Side-chain changes in a nanobody against an archaeal ArsR-type protein

The target is an archaeal protein containing an ArsR-type helix-turn-helix domain, a fold common among DNA-binding regulators.

Target sequence: MNYFICMDYDMLAFVKDGKYRIKVLQYLRDNPRLSSEIASYLAIKPASTSRILRDLKDKGLVNSISENTRTVLYSLSDKGKKILEVLK

The binder is a nanobody (VHH) of 122 residues, numbered sequentially along the chain rather than by an antibody convention.

Starting design: QVQLVESGGGVVQAGGSLRLSCAASGSLSNIKFYAWYRQAPGNVRRLVAAIGARNGGANYEDSVRGRFTISRDNAENTVSLQMNSLKPEDTAIYYCNVIEQRPGTGLSPYSWGQGTQVTVSS

Predicted complex (target, then binder):
């Protein structure tokens, strides 16, 4: 069975349903980004950015490490990379 | 300004190990993360591992998780990358750098070093 096809239906719907979800994943494709950098890139409020990132992390599409509550570094997970390959 | 010098690269057979080291000097107080990157031929430079400058929390690219360990030595201001179970796809130039929070950016290309070549033969 194609592992990719079987897993992707619910995840693809999730990624496509959010206004910014695909854009965030694409922004993380080549580089890690700070949460503040992502907020600036999307031109939206920090609270909205935090909600988007929490949802992506809960689905395992991004990883994070924090230095403190305001300084959080995000990177694309392996699952997130695979989803972007499908959406190309 | 921050100065970074990488060392420890070399040629090793698949399954082998190497330990990379990065000596950091200069104005280190604003650094939030230390990080190792790598650049394989024909590809962009990509994050391999990052470690928090104060809390020591670490994260890894999925392809190296469980095989590579990033660590800091506060006494010598060095960051190390222990690389075990090396594979041919780990062949790349490895760079260390720092991440500091500045308005509108999370990446700091302060003083990219020459890097250190890692070559894994099959």
């Amino acid at each position: 069975m194609n592992y990719f096809i079987c897993m992707d239906y619910d995840m693809l719907a999730f990624v496509k349903d959010g206004k910014y979800r695909i854009k965030v994943l694409q922004y993380l494709r080549d580089n890690p980004r700070l949460s503040s950098e992502i907020a600036s890139y999307l031109a939206i409020k920090p609270a909205s950015t935090s909600r988007i990132l929490r949802d992506l992390k809960d689905k395992g599409l991004v990883n994070s490490i924090s230095e403190n509550t305001r300084t959080v570094l995000y990177s694309l997970s392996d699952k997130g990379k695979k989803i972007l390959e499908v959406l190309k | 300004q921050v100065q970074l010098v990488e060392s420890g690269g070399g040629v090793v057979q698949a399954g082998g190990s190497l330990r990379l080291s990065c000596a950091a000097s200069g104005s280190l107080s604003n650094i939030k993360f230390y990080a190792w990157y790598r650049q394989a031929p024909g590809n962009v430079r990509r994050l391999v591992a990052a470690i928090g400058a104060r809390n020591g929390g670490a994260n890894y690219e999925d392809s190296v998780r469980g095989r590579f360990t990033i660590s800091r030595d506060n006494a010598e201001n060095t960051v190390s990358l222990q690389m075990n179970s090396l594979k041919p796809e780990d062949t790349a130039i490895y760079y260390c750098n720092v991440i500091e929070q500045r308005p509108g950016t999370g990446l700091s290309p302060y003083s990219w070093g020459q890097g250190t070549q890692v070559t894994v033969s099959s």

The site on the target combines strand residues, including Ile65, Ser66, Glu67, Thr71 and Leu73, with loop residues Pro32 and Leu34 and helical residues Ser36, Glu37 and Asp78. All structures and binding effects described here are computed, and none is measured. Each variant is made from the best design so far, the incumbent, and compared with it.

Variant 1. Lys32Gln + Asn59Arg changes two binder residues: Lys32 in CDR1 rests against target Thr71, and Asn59 in CDR2 against target Ile65. Built from the starting design, the variant is predicted to be the weaker binder. It yields no reliable pose, so its new contacts are unknown. A long, charged arginine may fit poorly beside the hydrophobic Ile65, but this pair cannot separate the two changes.

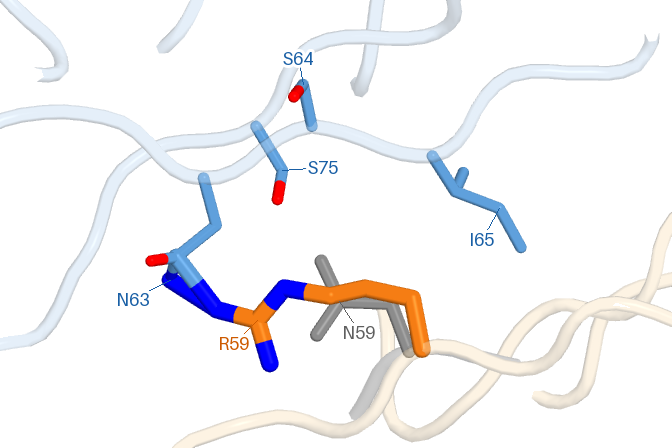
Asn59Arg near target Asn63, Ser64, Ile65 and Ser75, with the old side chain gray, the new one orange and target residues blue. Here and below, any dashes link polar atoms that lie close in one sampled model; the text follows the consensus of the predictions, so the two can differ.

Variant 2. Glu100Leu replaces a CDR3 acid that only grazes target Leu34. In the model, this variant binds more loosely, and its placement becomes uncertain. So faint an original contact does not explain the loss; the glutamate may instead help to shape its own loop.

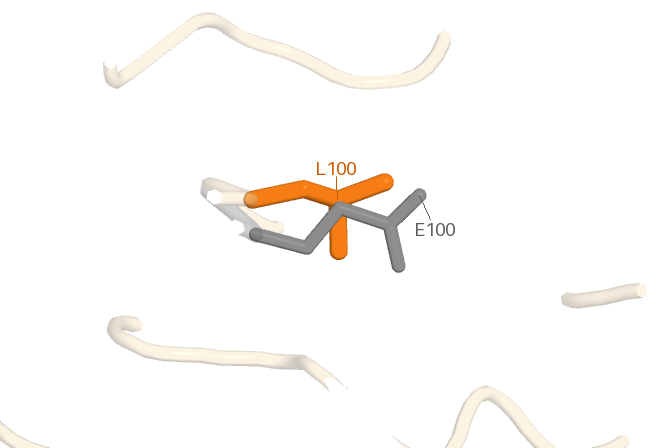
Glu100Leu laid onto the earlier pose, with no target residue close enough to draw.

Variant 3. Phe33Glu + Asn59Tyr alters the CDR1 ring lying against target Leu34, Ile65, Ser66, Glu67 and Leu73, along with the CDR2 asparagine beside Ile65. Predicted affinity sinks far below the incumbent's, and no dependable complex emerges. Putting a carboxylate among hydrophobic side chains and near the acidic Glu67 is a plausible cause, although the tyrosine may contribute.

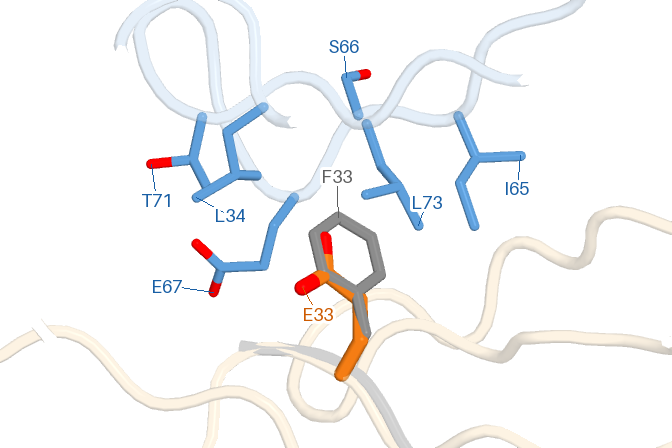
Phe33Glu laid onto the earlier pose, among target Leu34, Ile65, Glu67 and Leu73.

Variant 4. Gly57Ala + Tyr110Gln joins a change in CDR2, where Gly57 brushes target Ile65, to one in CDR3, where Tyr110 has no lasting target contact. The computed verdict is favorable, and the pair becomes the incumbent. Ala57 lightly meets target Ile65 and Ser66, while Gln110 still makes no stable contact. The added methyl might steady CDR2, but the contacts explain little and neither change can be credited alone.

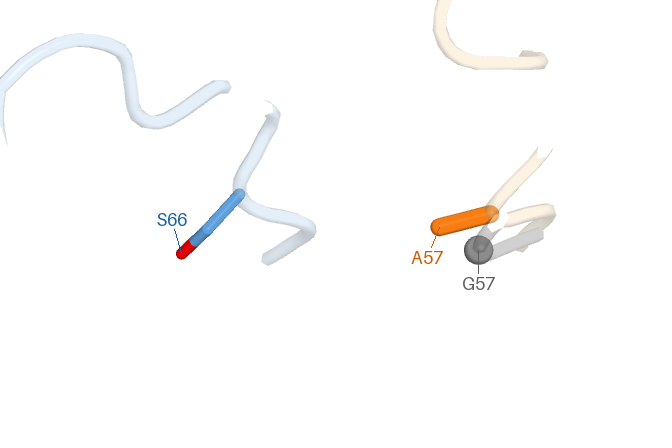
Gly57Ala beside target Ser66.

Variant 5. Gly106Ala adds a methyl group to a CDR3 residue at the margin of target Glu37. The change is predicted to be neutral for binding and is not kept. Ala106 has no persistent contact with the target, which suggests that the glycine's faint one contributes little.

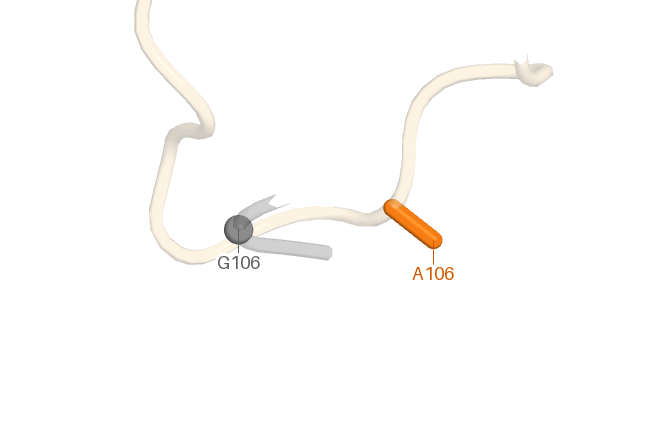
Gly106Ala with the old binder laid onto the new pose and no target residue close enough to draw.

Variant 6. Consider Ala53Lys, at a CDR2 position that just reaches target Glu67. It improves predicted binding and is carried forward. Lys53 itself still only skims Glu67, but binder Ala57 now settles against target Ile65 and binder Asn59 hydrogen-bonds to target Ser75, while binder Asn55 loses its packing against Glu67. A positive charge near the acid, or a small reseating of the loop, may account for the gain.

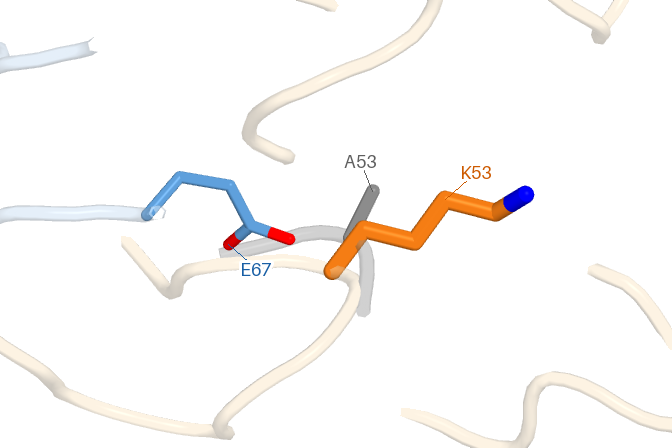
Ala53Lys beside target Glu67.

Variant 7. Gly52Lys + Asn59Arg changes two CDR2 residues: Gly52 lies at the edge of target Ile65 and Glu67, and Asn59 now bonds to target Ser75. The variant is modelled as much the weaker binder, with no trustworthy pose. Lysine may find no room where glycine sat, and arginine may forfeit the Ser75 bond. Both variants containing Asn59Arg fare poorly, though neither tests it alone.

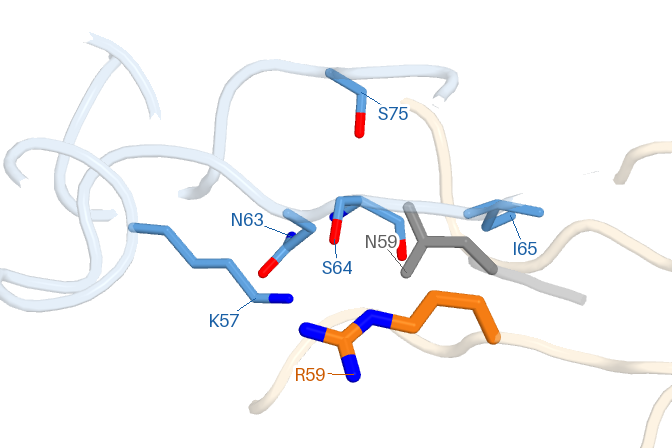
Asn59Arg near target Lys57, Asn63, Ile65 and Ser75.

Variant 8. Asn55Ser shortens a CDR2 side chain that hydrogen-bonds to the backbone of target Ser66. The variant is predicted to bind more tightly and becomes the incumbent. Ser55 keeps the Ser66 bond, fits against target Glu67, and hydrogen-bonds to it through both backbone and side chain. Binder Arg54 loses its salt bridge with Glu67. The compact hydroxyl probably lets the loop wrap this acid more closely, outweighing the lost ion pair.

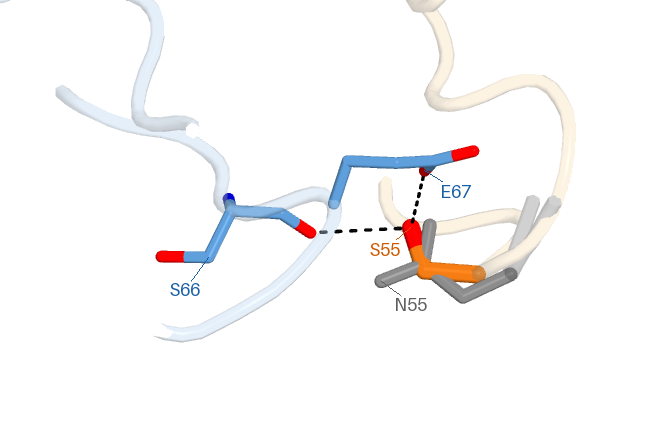
Asn55Ser with target Ser66 and Glu67.

Variant 9. Lys32Gln, now alone, removes the charge from the CDR1 residue resting on target Thr71. Computed affinity stays level, and the incumbent stands. Gln32 keeps that contact, although binder Gln101 loses its packing with target Leu34 and its hydrogen bond to Thr71. The lysine's charge appears dispensable, which points toward Asn59Arg as the liability in variant 1, albeit on a different background.

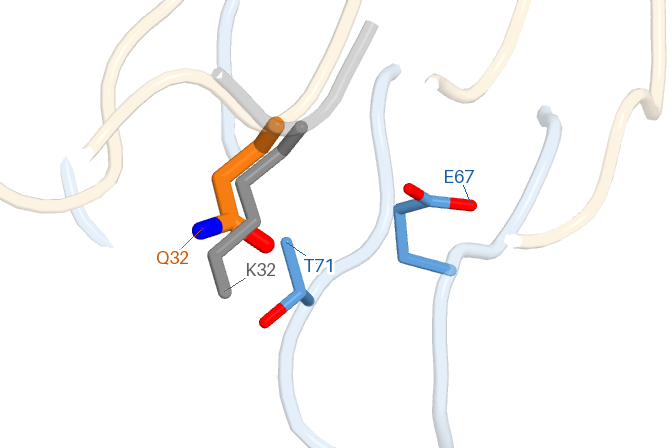
Lys32Gln near target Glu67 and Thr71.

Variant 10. Arg54His + Ala57Phe brings two rings into CDR2. Arg54 lies against target Glu67 and bonds to it through the binder backbone, while Ala57 touches target Ile65. The predicted verdict is neutral, so neither is adopted. His54 and Phe57 reproduce the same contacts. A backbone hydrogen bond does not need arginine, and the larger residue at 57 seems to fit without finding a new partner.

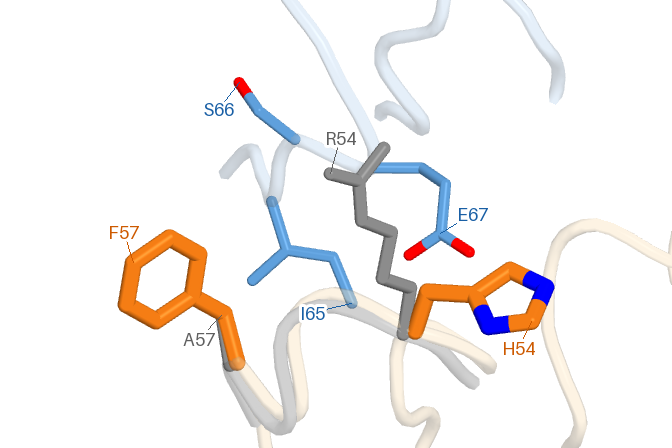
Arg54His + Ala57Phe along target Ile65, Ser66 and Glu67.

Variant 11. Ile99Val trims a CDR3 side chain nestled against target Leu34 and Leu73. It is predicted neither to help nor to harm binding, and isoleucine stays. Val99 reaches both leucines, so either branched hydrophobic residue seems adequate. A salt bridge between binder framework Arg46 and target Asp30 disappears without evident cost.

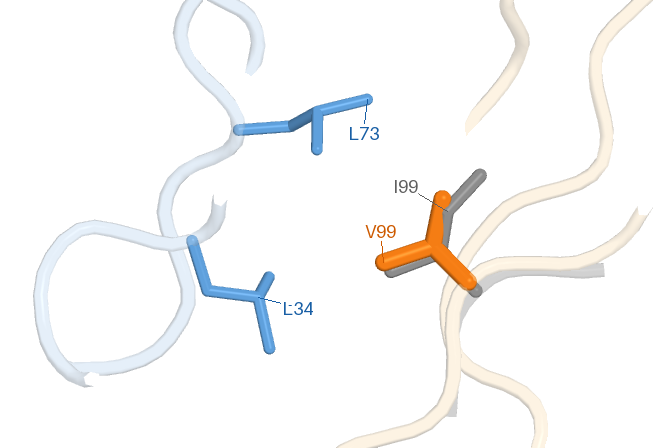
Ile99Val against target Leu34 and Leu73.

Variant 12. Consider Leu107Ile, which moves the branch point of a CDR3 residue leaning on target Glu37. It leaves modelled binding essentially alone and is set aside. Ile107 makes only glancing contact with Glu37, suggesting that close packing against this charged helical residue is worth little.

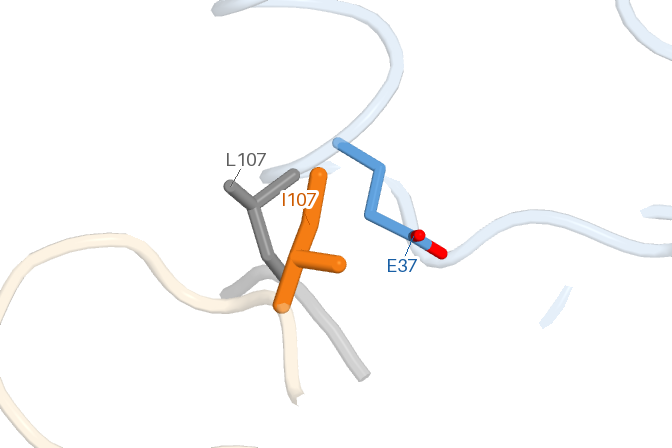
Leu107Ile beside target Glu37.

Variant 13. Gly106Lys replaces the CDR3 glycine, whose backbone in the present incumbent hydrogen-bonds to target Ser36. The variant is predicted to be neither stronger nor weaker, and glycine is retained. Lys106 finds no regular partner, despite the acidic target Glu37 in this region. The Ser36 bond appears expendable.

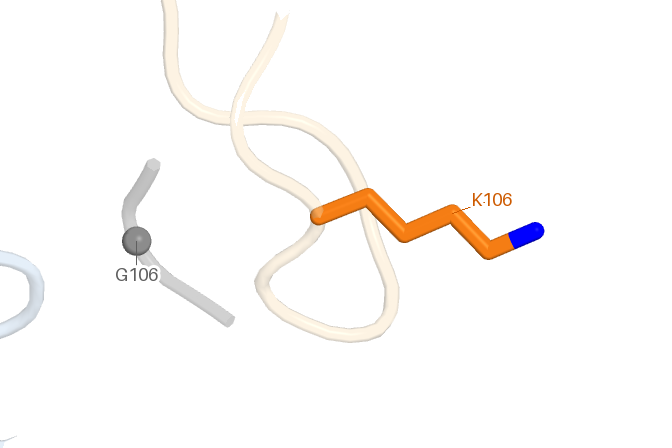
Gly106Lys with the old binder laid onto the new pose and no target residue close enough to draw.

Variant 14. Phe33Gly + Leu107Val removes the CDR1 ring, which by now also reaches target Thr71, and shortens the CDR3 residue on target Glu37. The variant binds more loosely in the model, and its pose shifts. Gly33 retains just a trace of contact with target Leu73, and Val107 grazes target Tyr27. Binder Lys32 moves onto target Leu34, and binder Tyr37 and Arg54 bond to target Asn31 and the Glu67 backbone, respectively. However, binder Ser55 loses its Ser66 bond and Glu67 packing, and the salt bridge from binder Arg46 to target Asp30 breaks. Since position 107 tolerated isoleucine, the missing ring is the likelier cause.

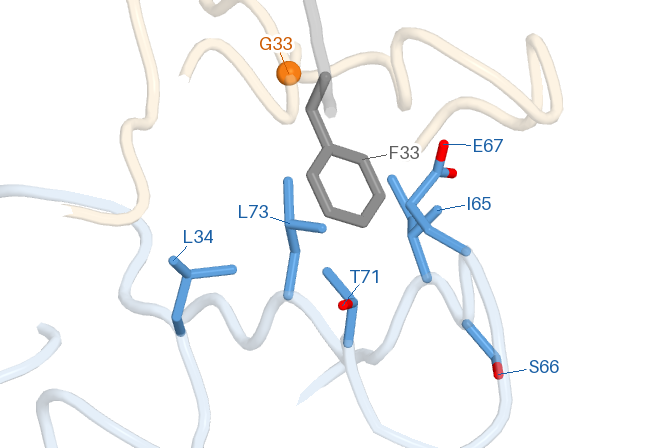
Phe33Gly among target Leu34, Ile65, Glu67, Thr71 and Leu73.

Variant 15. Gly52Arg + Ala58Ile enlarges two small CDR2 residues, both in slight contact with target Ile65, and Gly52 with Glu67 as well. Expected affinity falls far below the incumbent's, and the binder cannot be placed with confidence. As in variant 7, a long basic residue at 52 may crowd the target strand or distort the loop, though the isoleucine could share responsibility.

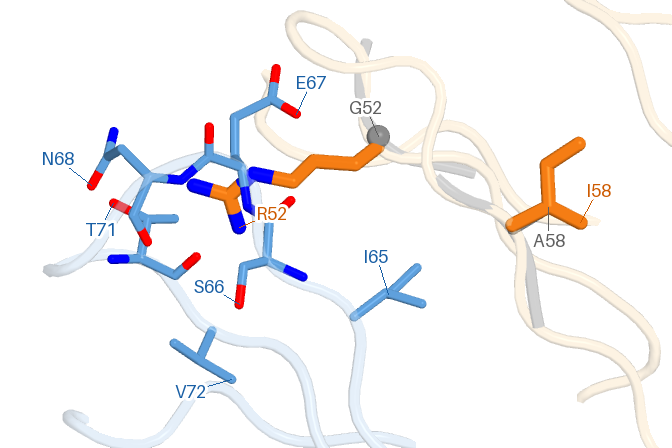
Gly52Arg + Ala58Ile laid onto the earlier pose, near target Ile65, Ser66, Glu67 and Thr71.

Variant 16. Gly106Val puts a branched side chain on the CDR3 residue whose backbone bonds to target Ser36. The computed verdict is neutral, and the incumbent is unchanged. Like alanine and lysine before it, Val106 keeps no consistent target contact, so side chains here probably point toward solvent.

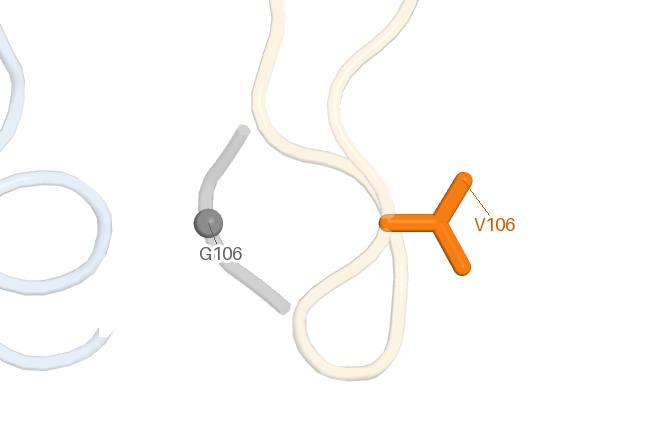
Gly106Val with the old binder laid onto the new pose and no target residue close enough to draw.

Variant 17. Phe33Asn + Ser55His replaces both the CDR1 ring spanning target Leu34, Ile65 and Leu73 and the CDR2 serine bonded to target Ser66 and Glu67. The pair is predicted to be highly detrimental to binding, and no credible pose results. Asparagine offers little hydrophobic surface, and histidine may be too bulky for the serine's close hydrogen bonds. Their separate effects are unresolved.

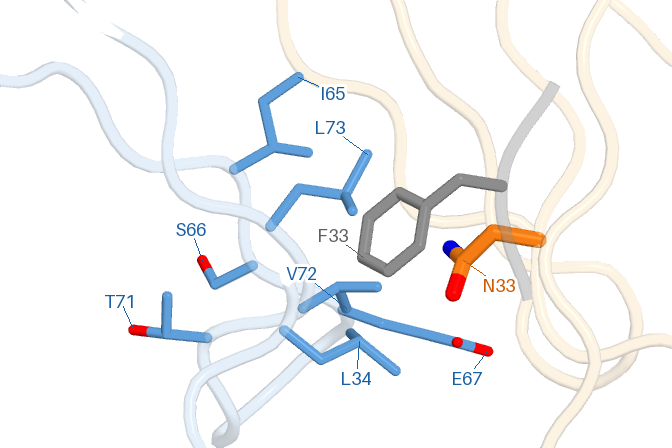
Phe33Asn among target Leu34, Ile65, Glu67, Thr71 and Leu73.

Variant 18. Consider Leu107Trp, which places a large indole where the CDR3 leucine meets target Glu37. It leaves predicted binding about the same and is not kept. Trp107 rests on Glu37 much as leucine does; this edge of the site apparently accepts extra bulk without rewarding it.

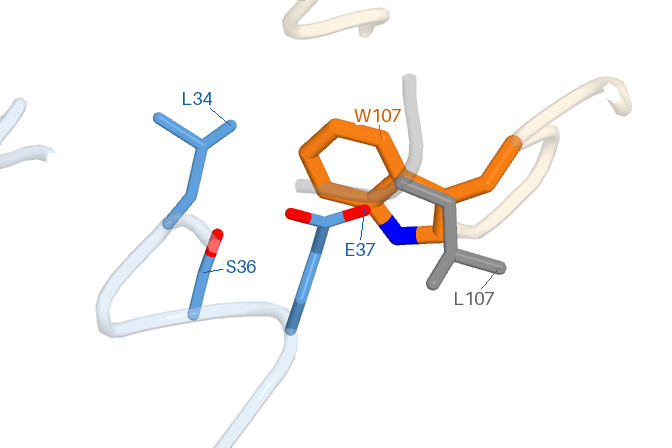
Leu107Trp near target Leu34, Ser36 and Glu37.

The best design overall is variant 8, carrying Ala53Lys + Asn55Ser + Gly57Ala + Tyr110Gln. It is predicted to bind far better than the starting design, and its interface is modelled with confidence.

Final design: QVQLVESGGGVVQAGGSLRLSCAASGSLSNIKFYAWYRQAPGNVRRLVAAIGKRSGAANYEDSVRGRFTISRDNAENTVSLQMNSLKPEDTAIYYCNVIEQRPGTGLSPQSWGQGTQVTVSS

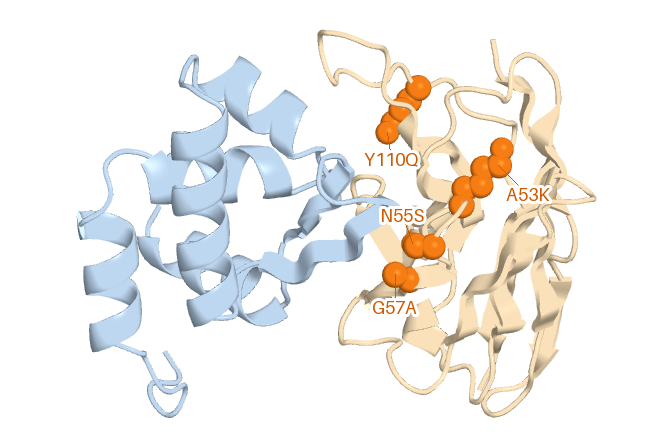
The final complex, with the target pale blue, the binder pale orange and side chains that differ from the start shown as orange spheres.

The predictions favor a binder that covers the target's hydrophobic patch of Leu34, Ile65 and Leu73 while hydrogen-bonding along the neighboring strand. Binder Phe33 supplies the central aromatic ring, supported by isoleucine or valine at 99. In CDR2, they favor lysine at 53 and a small hydroxyl at 55, beside target Ser66 and Glu67, with alanine or phenylalanine at 57 against Ile65 and asparagine at 59 bonding to Ser75. Binder framework residues Tyr37 and Leu47 cover target Pro32, although they were never varied.

Binder positions 32, 54, 106 and 107 accept other side chains with no predicted gain. The changes to avoid are leucine in place of binder Glu100 and, on the evidence of paired changes only, small or polar residues at 33, long basic residues at 52, and arginine or tyrosine at 59. Isoleucine at 58 and histidine at 55 are also suspect, though each appears only alongside another likely liability.